# Shaping a nanobody against a DksA/TraR zinc finger protein

The starting design is a 120-residue nanobody whose three binding loops sit against helices and loops of its target, a DksA/TraR C4-type zinc finger domain-containing protein from Salinisphaera.

Target: MSNAAPSRESLEARLDELEAEARAYLDESRDADTAVELDQTRQGRLSRMDAMQAQAMSRAARNRANQTLQRVAATRKRLDSADFGYCLDCDEPIAPARLAHDPTTLRCLDCAAARE

Starting design: QLQLQESGPGLVKPSETLSLTCTVSGGSVDDYYYLWSWIRQPPGKGLEWIGHILYFVETDYNPSLKNRVTISVDTSKNQFSLKLSSVTAADTAVYYCARSSLRRKREFSRGQGTLVTVSS

In silico complex, binder last:
Amino acid sequence: MSNAAPSRESLEARLDELEAEARAYLDESRDADTAVELDQTRQGRLSRMDAMQAQAMSRAARNRANQTLQRVAATRKRLDSADFGYCLDCDEPIAPARLAHDPTTLRCLDCAAARE
Amino acid sequence: QLQLQESGPGLVKPSETLSLTCTVSGGSVDDYYYLWSWIRQPPGKGLEWIGHILYFVETDYNPSLKNRVTISVDTSKNQFSLKLSSVTAADTAVYYCARSSLRRKREFSRGQGTLVTVSS
């Protein structure tokens, strides 16, 4: 029971959630970037370095959201592949709970931790 | 059917950048199903994985080479490339490009290899 592989339907639903979250972030951060620039001129004493750092952080977060969209698209194509669900590094099955949480993951927990 | 052909200079001076290109036919480098890899074999030693690219998802490198390696894709030419900077004599090897499924045991194909010598 606890070791059962996630169904294809549940994996697709989770991919839909990840995609929706990433797209919502991109929509919201675009508006927030505009508001931050306006707030910078009203807030007065934010330094130029603080403002540049805030923009860089927002750009990095938007890049991560776009990378999520790319990973989701690739994962949808691979769901029926015999290669899906195995760790790239050690070739062992990825834990079902890990796949259920993030179907785009390429590595088991141990191998992912070893790379950090 | 799938063909992988390595090309590039066979001789590179120390401290310069080794640059190789793999031309692919019978497959597409922007395929999400495959890893596109570079491997080398120094004289008298075993095969060493340099790195791979899973197009649009990740690029991953051997940690011992990570600071000096770049792998990239040119989809318009259906090629992927290796750049290895700051080479020394230790980088002399036969270099292979390769394609594998995500589980390399299932499918693995490589080119015939090209010798690159690092010498003054």
């Amino acid at each position: 029971m606890s070791n059962a592989a996630p169904s294809r339907e549940s994996l697709e639903a989770r991919l839909d959630e990840l995609e929706a979250e990433a797209r919502a972030y991109l929509d919201e951060s675009r508006d927030a970037d505009t508001a931050v620039e306006l707030d910078q001129t009203r807030q007065g004493r934010l330094s130029r370095m603080d403002a540049m750092q805030a923009q860089a952080m927002s750009r990095a977060a938007r890049n991560r959201a776009n990378q999520t969209l790319q990973r989701v698209a690739a994962t949808r194509k691979r769901l029926d592949s015999a290669d899906f669900g195995y760790c790239l590094d050690c070739d062992e099955p990825i834990a079902p709970a890990r796949l259920a949480h993030d179907p785009t993951t390429l590595r088991c927990l141990d191998c992912a931790a070893a790379r950090e | 059917q799938l063909q992988l052909q390595e090309s590039g200079p066979g001789l590179v001076k120390p401290s310069e950048t080794l640059s190789l290109t793999c031309t692919v036919s019978g497959g597409s480098v922007d395929d999400y199903y495959y890893l596109w890899s570079w491997i080398r074999q120094p004289p008298g030693k075993g095969l060493e994985w340099i790195g791979h690219i899973l197009y649009f998802v990740e690029t991953d490198y051997n940690p011992s080479l990570k600071n000096r390696v770049t792998i990239s894709v040119d989809t318009s030419k259906n090629q992927f490339s290796l750049k290895l900077s700051s080479v020394t004599a230790a980088d002399t090897a036969v270099y292979y490009c390769a394609r594998s499924s995500l589980r390399r045991k299932r499918e693995f194909s490589r080119g015939q290899g090209t010798l690159v010598t690092v010498s003054s």

Numbering is sequential along each chain, with no antibody scheme applied. CDR1 meets the target helix bearing A74, K77 and R78. CDR2 reaches target Q70, R71, L106, R107 and R115, while the basic CDR3 faces target D83 and D91. All structures and binding changes here come from computation, with nothing measured in the lab. Mutated positions always belong to the binder.

## Across the three loops

Binder L35 only grazes target L88. How does a design with L to F at position 35 fare?

Prediction: It fares far worse than the start, with no reliable placement on the target. The larger ring may not fit here.

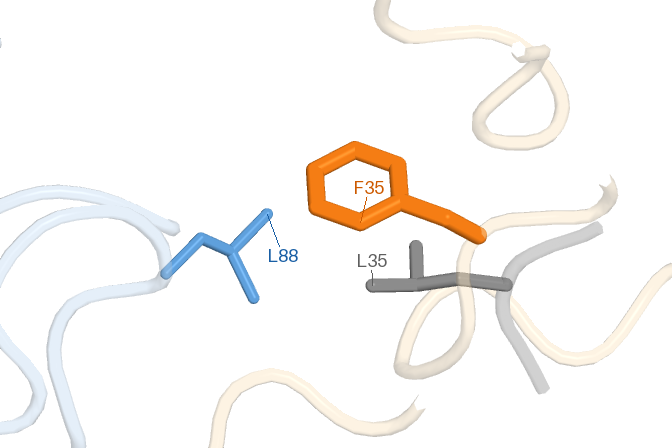
L to F at position 35 beside target L88, with the old side chain gray, the new one orange and target residues blue. In every panel, a dashed line is a polar contact in that particular model; the discussion ignores those that don't recur across predictions.

Binder V57 rests on target R71, while binder E58 touches target L106 and forms a salt bridge with R107. Is V to E at position 57, with E to R at position 58, an improvement?

Prediction: No, a regression, and no convincing complex emerges. Positive charge facing target R107 is a plausible cause, though either mutation could contribute.

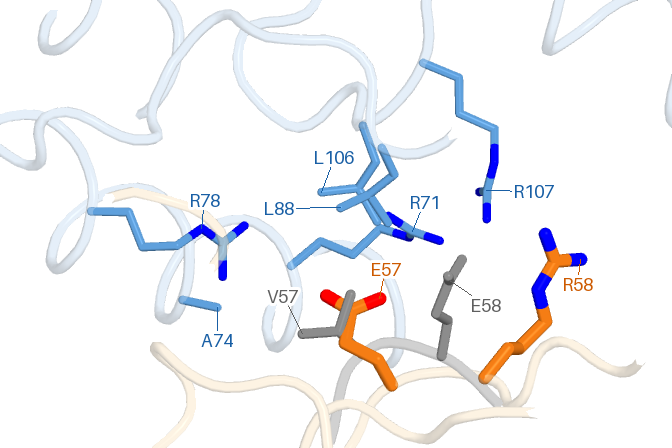
V to E at position 57 and E to R at position 58, overlaid on the earlier pose near target R71, L106 and R107.

Binder Y33 lies against target K77 and hydrogen-bonds to its backbone. Binder R103 contacts target D83 and Y86 and pairs with D91. What is the expected effect of Y to F at position 33 with R to Y at position 103?

Prediction: Binding is expected to diminish greatly, and placement is uncertain. Losing the hydroxyl, the positive charge or both may be responsible.

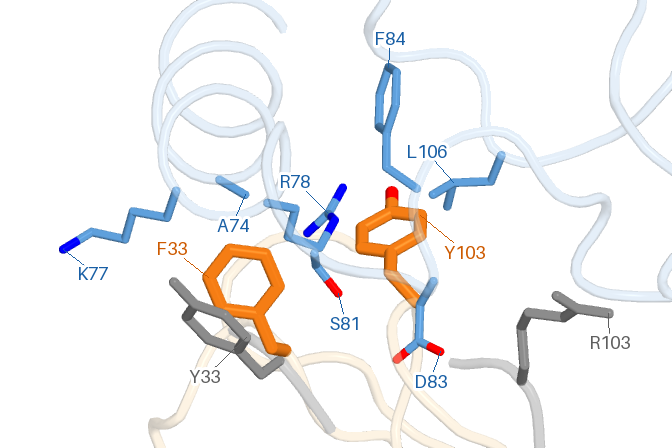
Y to F at position 33 and R to Y at position 103, overlaid on the earlier pose near target K77, R78 and D83.

Binder Y32 covers target A74 and K77 and makes a backbone hydrogen bond to R78, while binder Y33 also holds target K77. Is Y to Q at position 32, with Y to N at position 33, a help or a hindrance?

Prediction: A help, making this the best design so far. Binder Q32 touches target Q70 and A74, and binder N33 hydrogen-bonds to target R78, although binder L54 loses its packing against target L106. Smaller polar side chains may suit this charged helix.

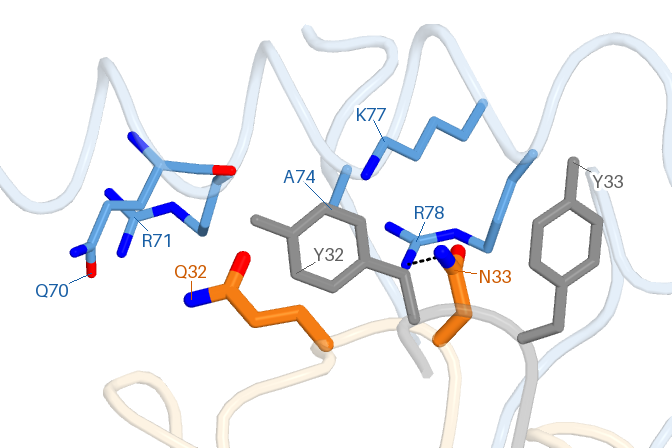
Y to Q at position 32 and Y to N at position 33, with target Q70, A74, K77 and R78.

Binder S101 scarcely reaches target D83. Does S to R at position 101 strengthen or weaken the complex?

Prediction: It strengthens the modelled complex and is carried forward. The arginine lies against target D83, forms a salt bridge with it and hydrogen-bonds to target S81, so length and charge probably both help. Binder Q32 and L54 also gain packing, while L35 loses some.

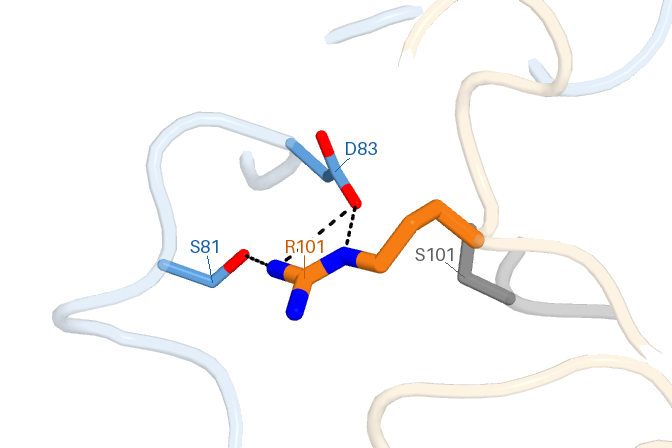
S to R at position 101, with target S81 and D83.

Binder F56 leans on target Q70, and binder K105 now only brushes target D91. Does F to L at position 56, with K to R at position 105, leave binding intact or change it?

Prediction: It changes for the better, and both mutations join the best design so far. Binder L56 still meets target Q70, and binder R105 forms a salt bridge with target D91, though binder Q32 loses packing against target R78. The bridge may explain the gain, but neither mutation is tested alone.

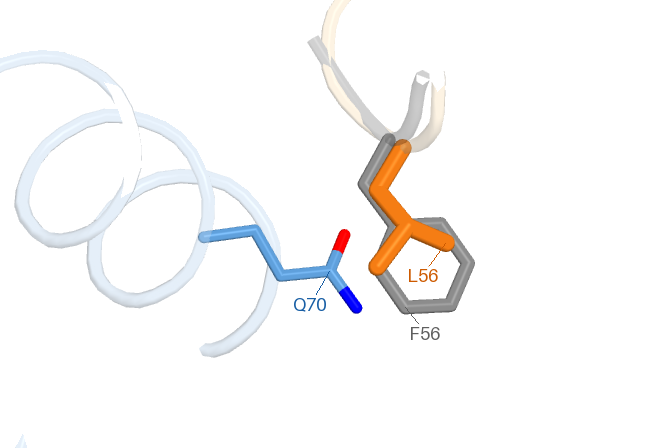
F to L at position 56, with target Q70.

## CDR1 and the target helix

Binder Q32 now touches target A74 and makes a backbone hydrogen bond to R78. Binder N33 skims target K77, R78 and D83. How does Q to Y at position 32, with N to V at position 33, fare?

Prediction: It fares far worse than the best design so far. Tyrosine covers target A74 and K77, while valine grazes target R78, S81 and D83. These contacts do not explain so large a drop, though valine may suit its polar surroundings poorly.

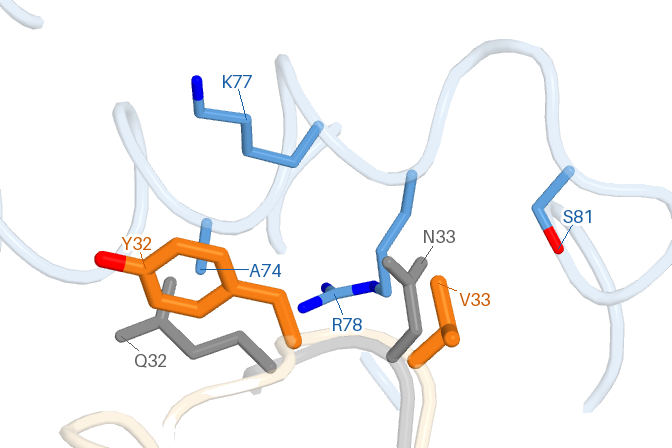
Q to Y at position 32 and N to V at position 33, with target A74, K77, R78 and S81.

## The charged contacts of CDR3 and CDR2

Binder R103 forms a salt bridge with target D91, as binder R106 does with target D83. Is R to F at position 103, with R to K at position 106, an improvement?

Prediction: No, a large regression, without a dependable docking arrangement. Phenylalanine cannot form a salt bridge, and lysine may not reproduce arginine's geometry.

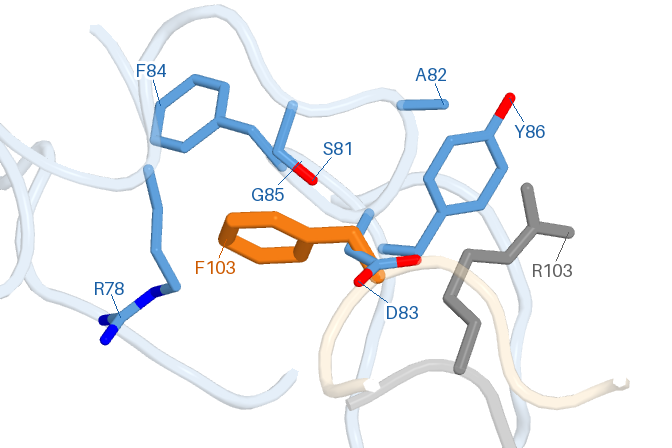
R to F at position 103, overlaid on the earlier pose near target D83 and Y86.

Binder R105 and R106 pair with target D91 and D83, respectively. What should follow from R to P at position 105 with R to H at position 106?

Prediction: Binding is expected to diminish sharply, with no clear bound position. Both salt bridges are probably lost, and proline may distort the loop.

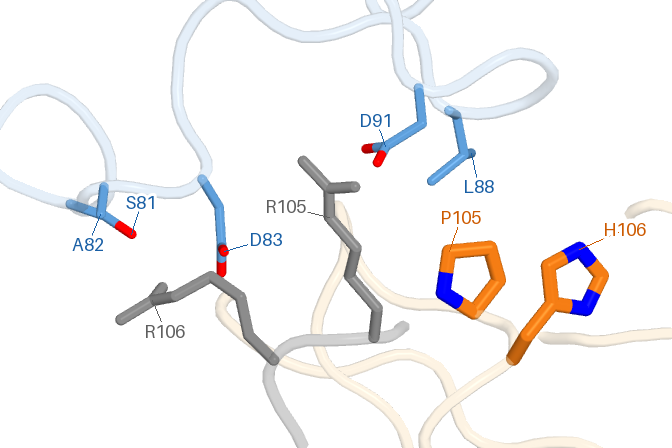
R to P at position 105 and R to H at position 106, overlaid on the earlier pose near target D83 and D91.

Binder L54 brushes target R78 and L106, and binder E58 pairs with target R107. Does L to I at position 54, with E to K at position 58, help or hinder?

Prediction: A major hindrance, leaving the complex poorly defined. As with arginine at position 58, repulsion from target R107 is plausible but not isolated.

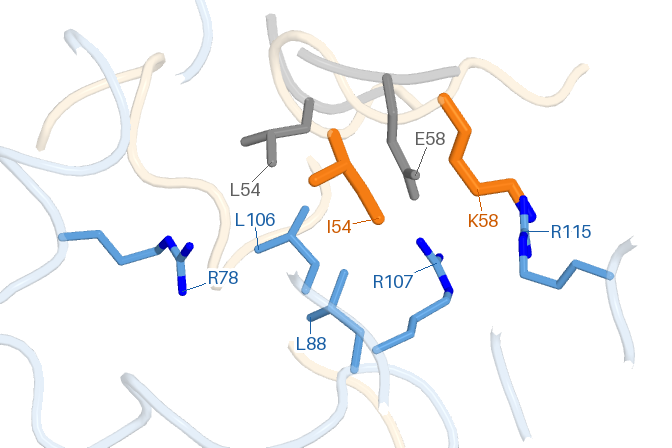
L to I at position 54 and E to K at position 58, with target R78, L106 and R107.

Binder H52 just reaches target L88, while binder R103 spans target D83, Y86 and D91. Does H to T at position 52, with R to H at position 103, strengthen or weaken the complex?

Prediction: It weakens the modelled complex. Threonine makes no consistent contact. Histidine touches all three of arginine's partners, but a hydrogen bond replaces the salt bridge to target D91, which may only partly compensate.

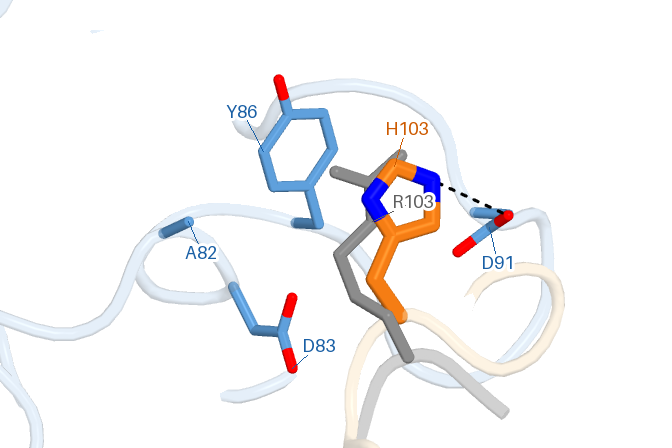
R to H at position 103, with target D83, Y86 and D91.

## Around binder L102 and R103

Binder L102 nestles against target R78, D83 and L88, while binder L54 lightly touches target R78 and L106. Does L to M at position 54, with L to V at position 102, leave binding intact?

Prediction: It changes greatly for the worse. Methionine settles against target R78 and L88, but valine hardly reaches D83 and L88, and binder R101 loses its hydrogen bond to target S81. Valine may be too short.

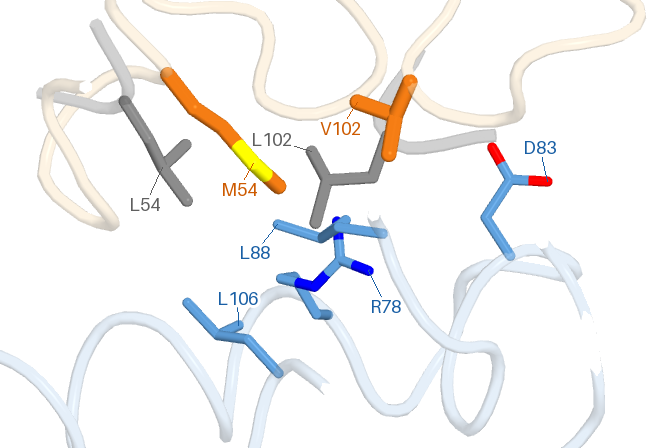
L to M at position 54 and L to V at position 102, with target R78, D83, L88 and L106.

Binder R103 rests on target D83 and Y86 besides pairing with D91. How does R to K at position 103 fare alone?

Prediction: It fares far worse. Lysine only grazes target D91, and binder R101 and L102 lose some contacts. Charge alone seems insufficient without arginine's reach and flat guanidinium group.

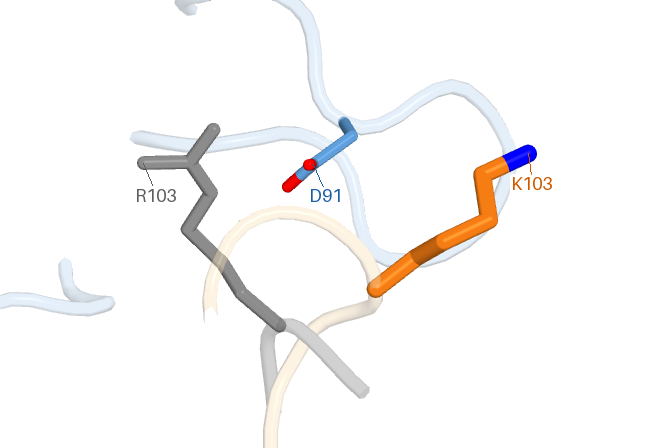
R to K at position 103 near target D91, with the old binder overlaid on the new pose.

With those same arginine contacts in place, is R to P at position 103 an improvement?

Prediction: No, a large regression, with no trustworthy placement. Proline lacks both reach and charge, and may also bend CDR3.

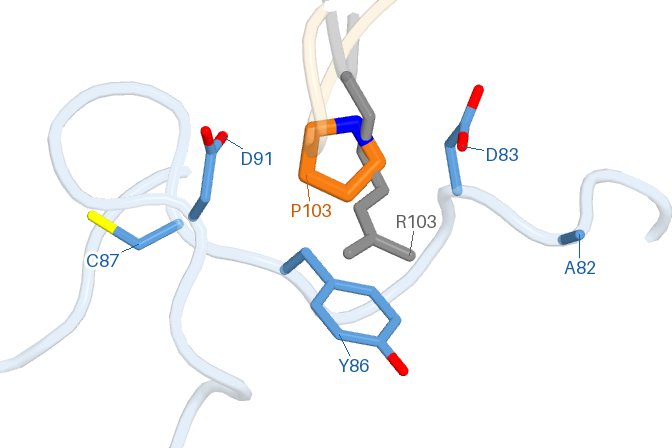
R to P at position 103, with target D83, Y86 and D91.

## Around target R78

Binder Q32 meets target A74 and R78, and binder N33 skims target K77, R78 and D83. What is the expected effect of Q to G at position 32 with N to F at position 33?

Prediction: Binding is expected to diminish greatly, and the bound arrangement is unresolved. Glycine may loosen the loop, and a ring may suit this polar patch poorly.

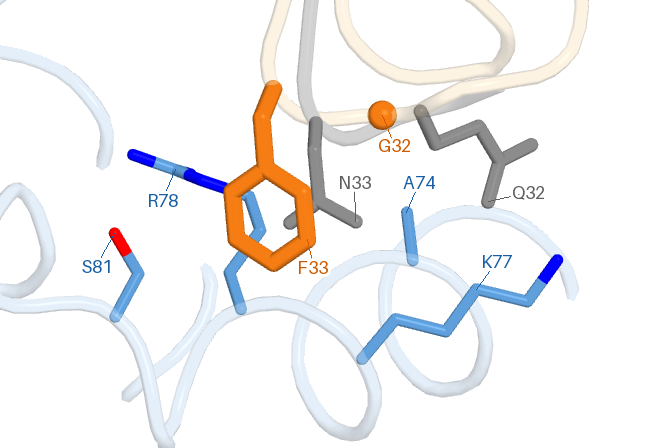
Q to G at position 32 and N to F at position 33, with target A74, K77, R78 and S81.

Binder D60 pairs with target R107 and R115 but sits near the like-charged D89. Binder L102 contacts target R78, D83 and L88. Is D to N at position 60, with L to V at position 102, a help or a hindrance?

Prediction: A severe hindrance, with no credible docking. Losing the salt bridges may outweigh any relief from repulsion, but valine also appears in an earlier large loss and could be responsible.

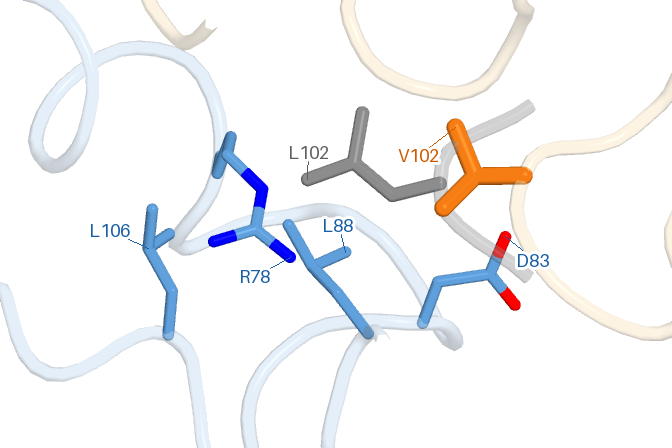
L to V at position 102, with target R78, D83, L88 and L106.

Binder L56 touches target Q70, and binder L102 lies against target R78, D83 and L88. Does L to P at position 56, with L to Y at position 102, strengthen or weaken the complex?

Prediction: It greatly weakens the modelled complex. Proline still meets target Q70. Tyrosine contacts target D83, L88 and L106 and hydrogen-bonds to the Y86 backbone. However, binder D60 loses target R107 and binder R101 loses target S81, suggesting that the ring or the proline shifts the interface.

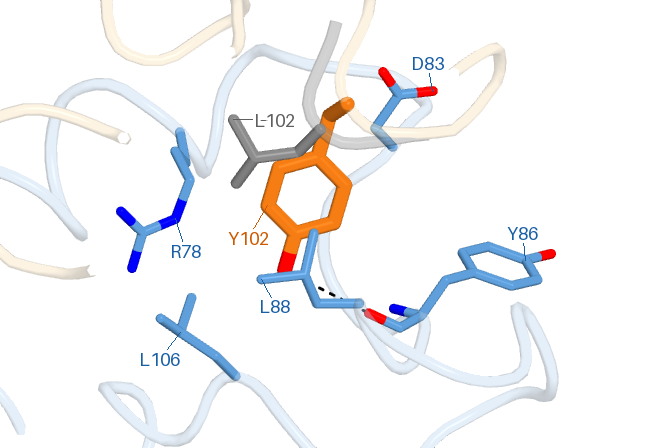
L to Y at position 102, with target R78, D83, Y86, L88 and L106.

## The whole interface

The best design overall carries Q32, N33, L56, R101 and R105. Its predicted binding is far better than the start's, and its interface is modelled with confidence.

Best design: QLQLQESGPGLVKPSETLSLTCTVSGGSVDDQNYLWSWIRQPPGKGLEWIGHILYLVETDYNPSLKNRVTISVDTSKNQFSLKLSSVTAADTAVYYCARSRLRRRREFSRGQGTLVTVSS

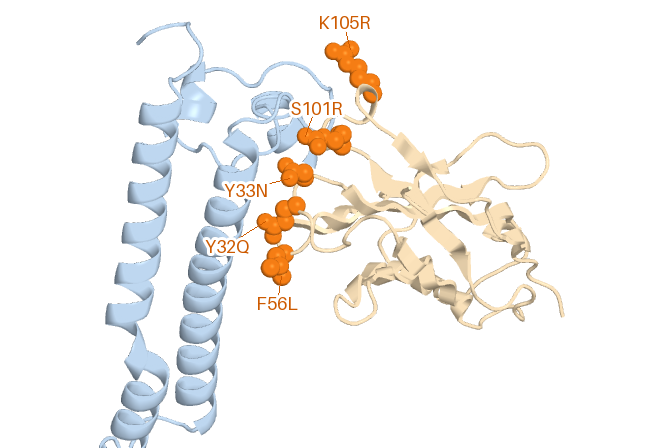
The whole complex, with the target pale blue, the binder pale orange and side chains that differ from the start as orange spheres.

The predictions favor binder arginines at 101 and 106 facing target D83, and at 103 and 105 facing target D91. Single mutations support 101 and 103 most directly. They also favor leucine at 102 against target R78, D83 and L88, and acidic residues at 58 and 60 facing the target's R107 and R115 patch. Polar Q32 and N33 and a leucine at 56 suit the target helix, though these preferences rest on paired mutations.

The predictions argue against phenylalanine at 35 and against replacing binder R103, even with lysine. Less directly, they disfavor positive charge at 58, valine or tyrosine at 102, and hydrophobic side chains at 33.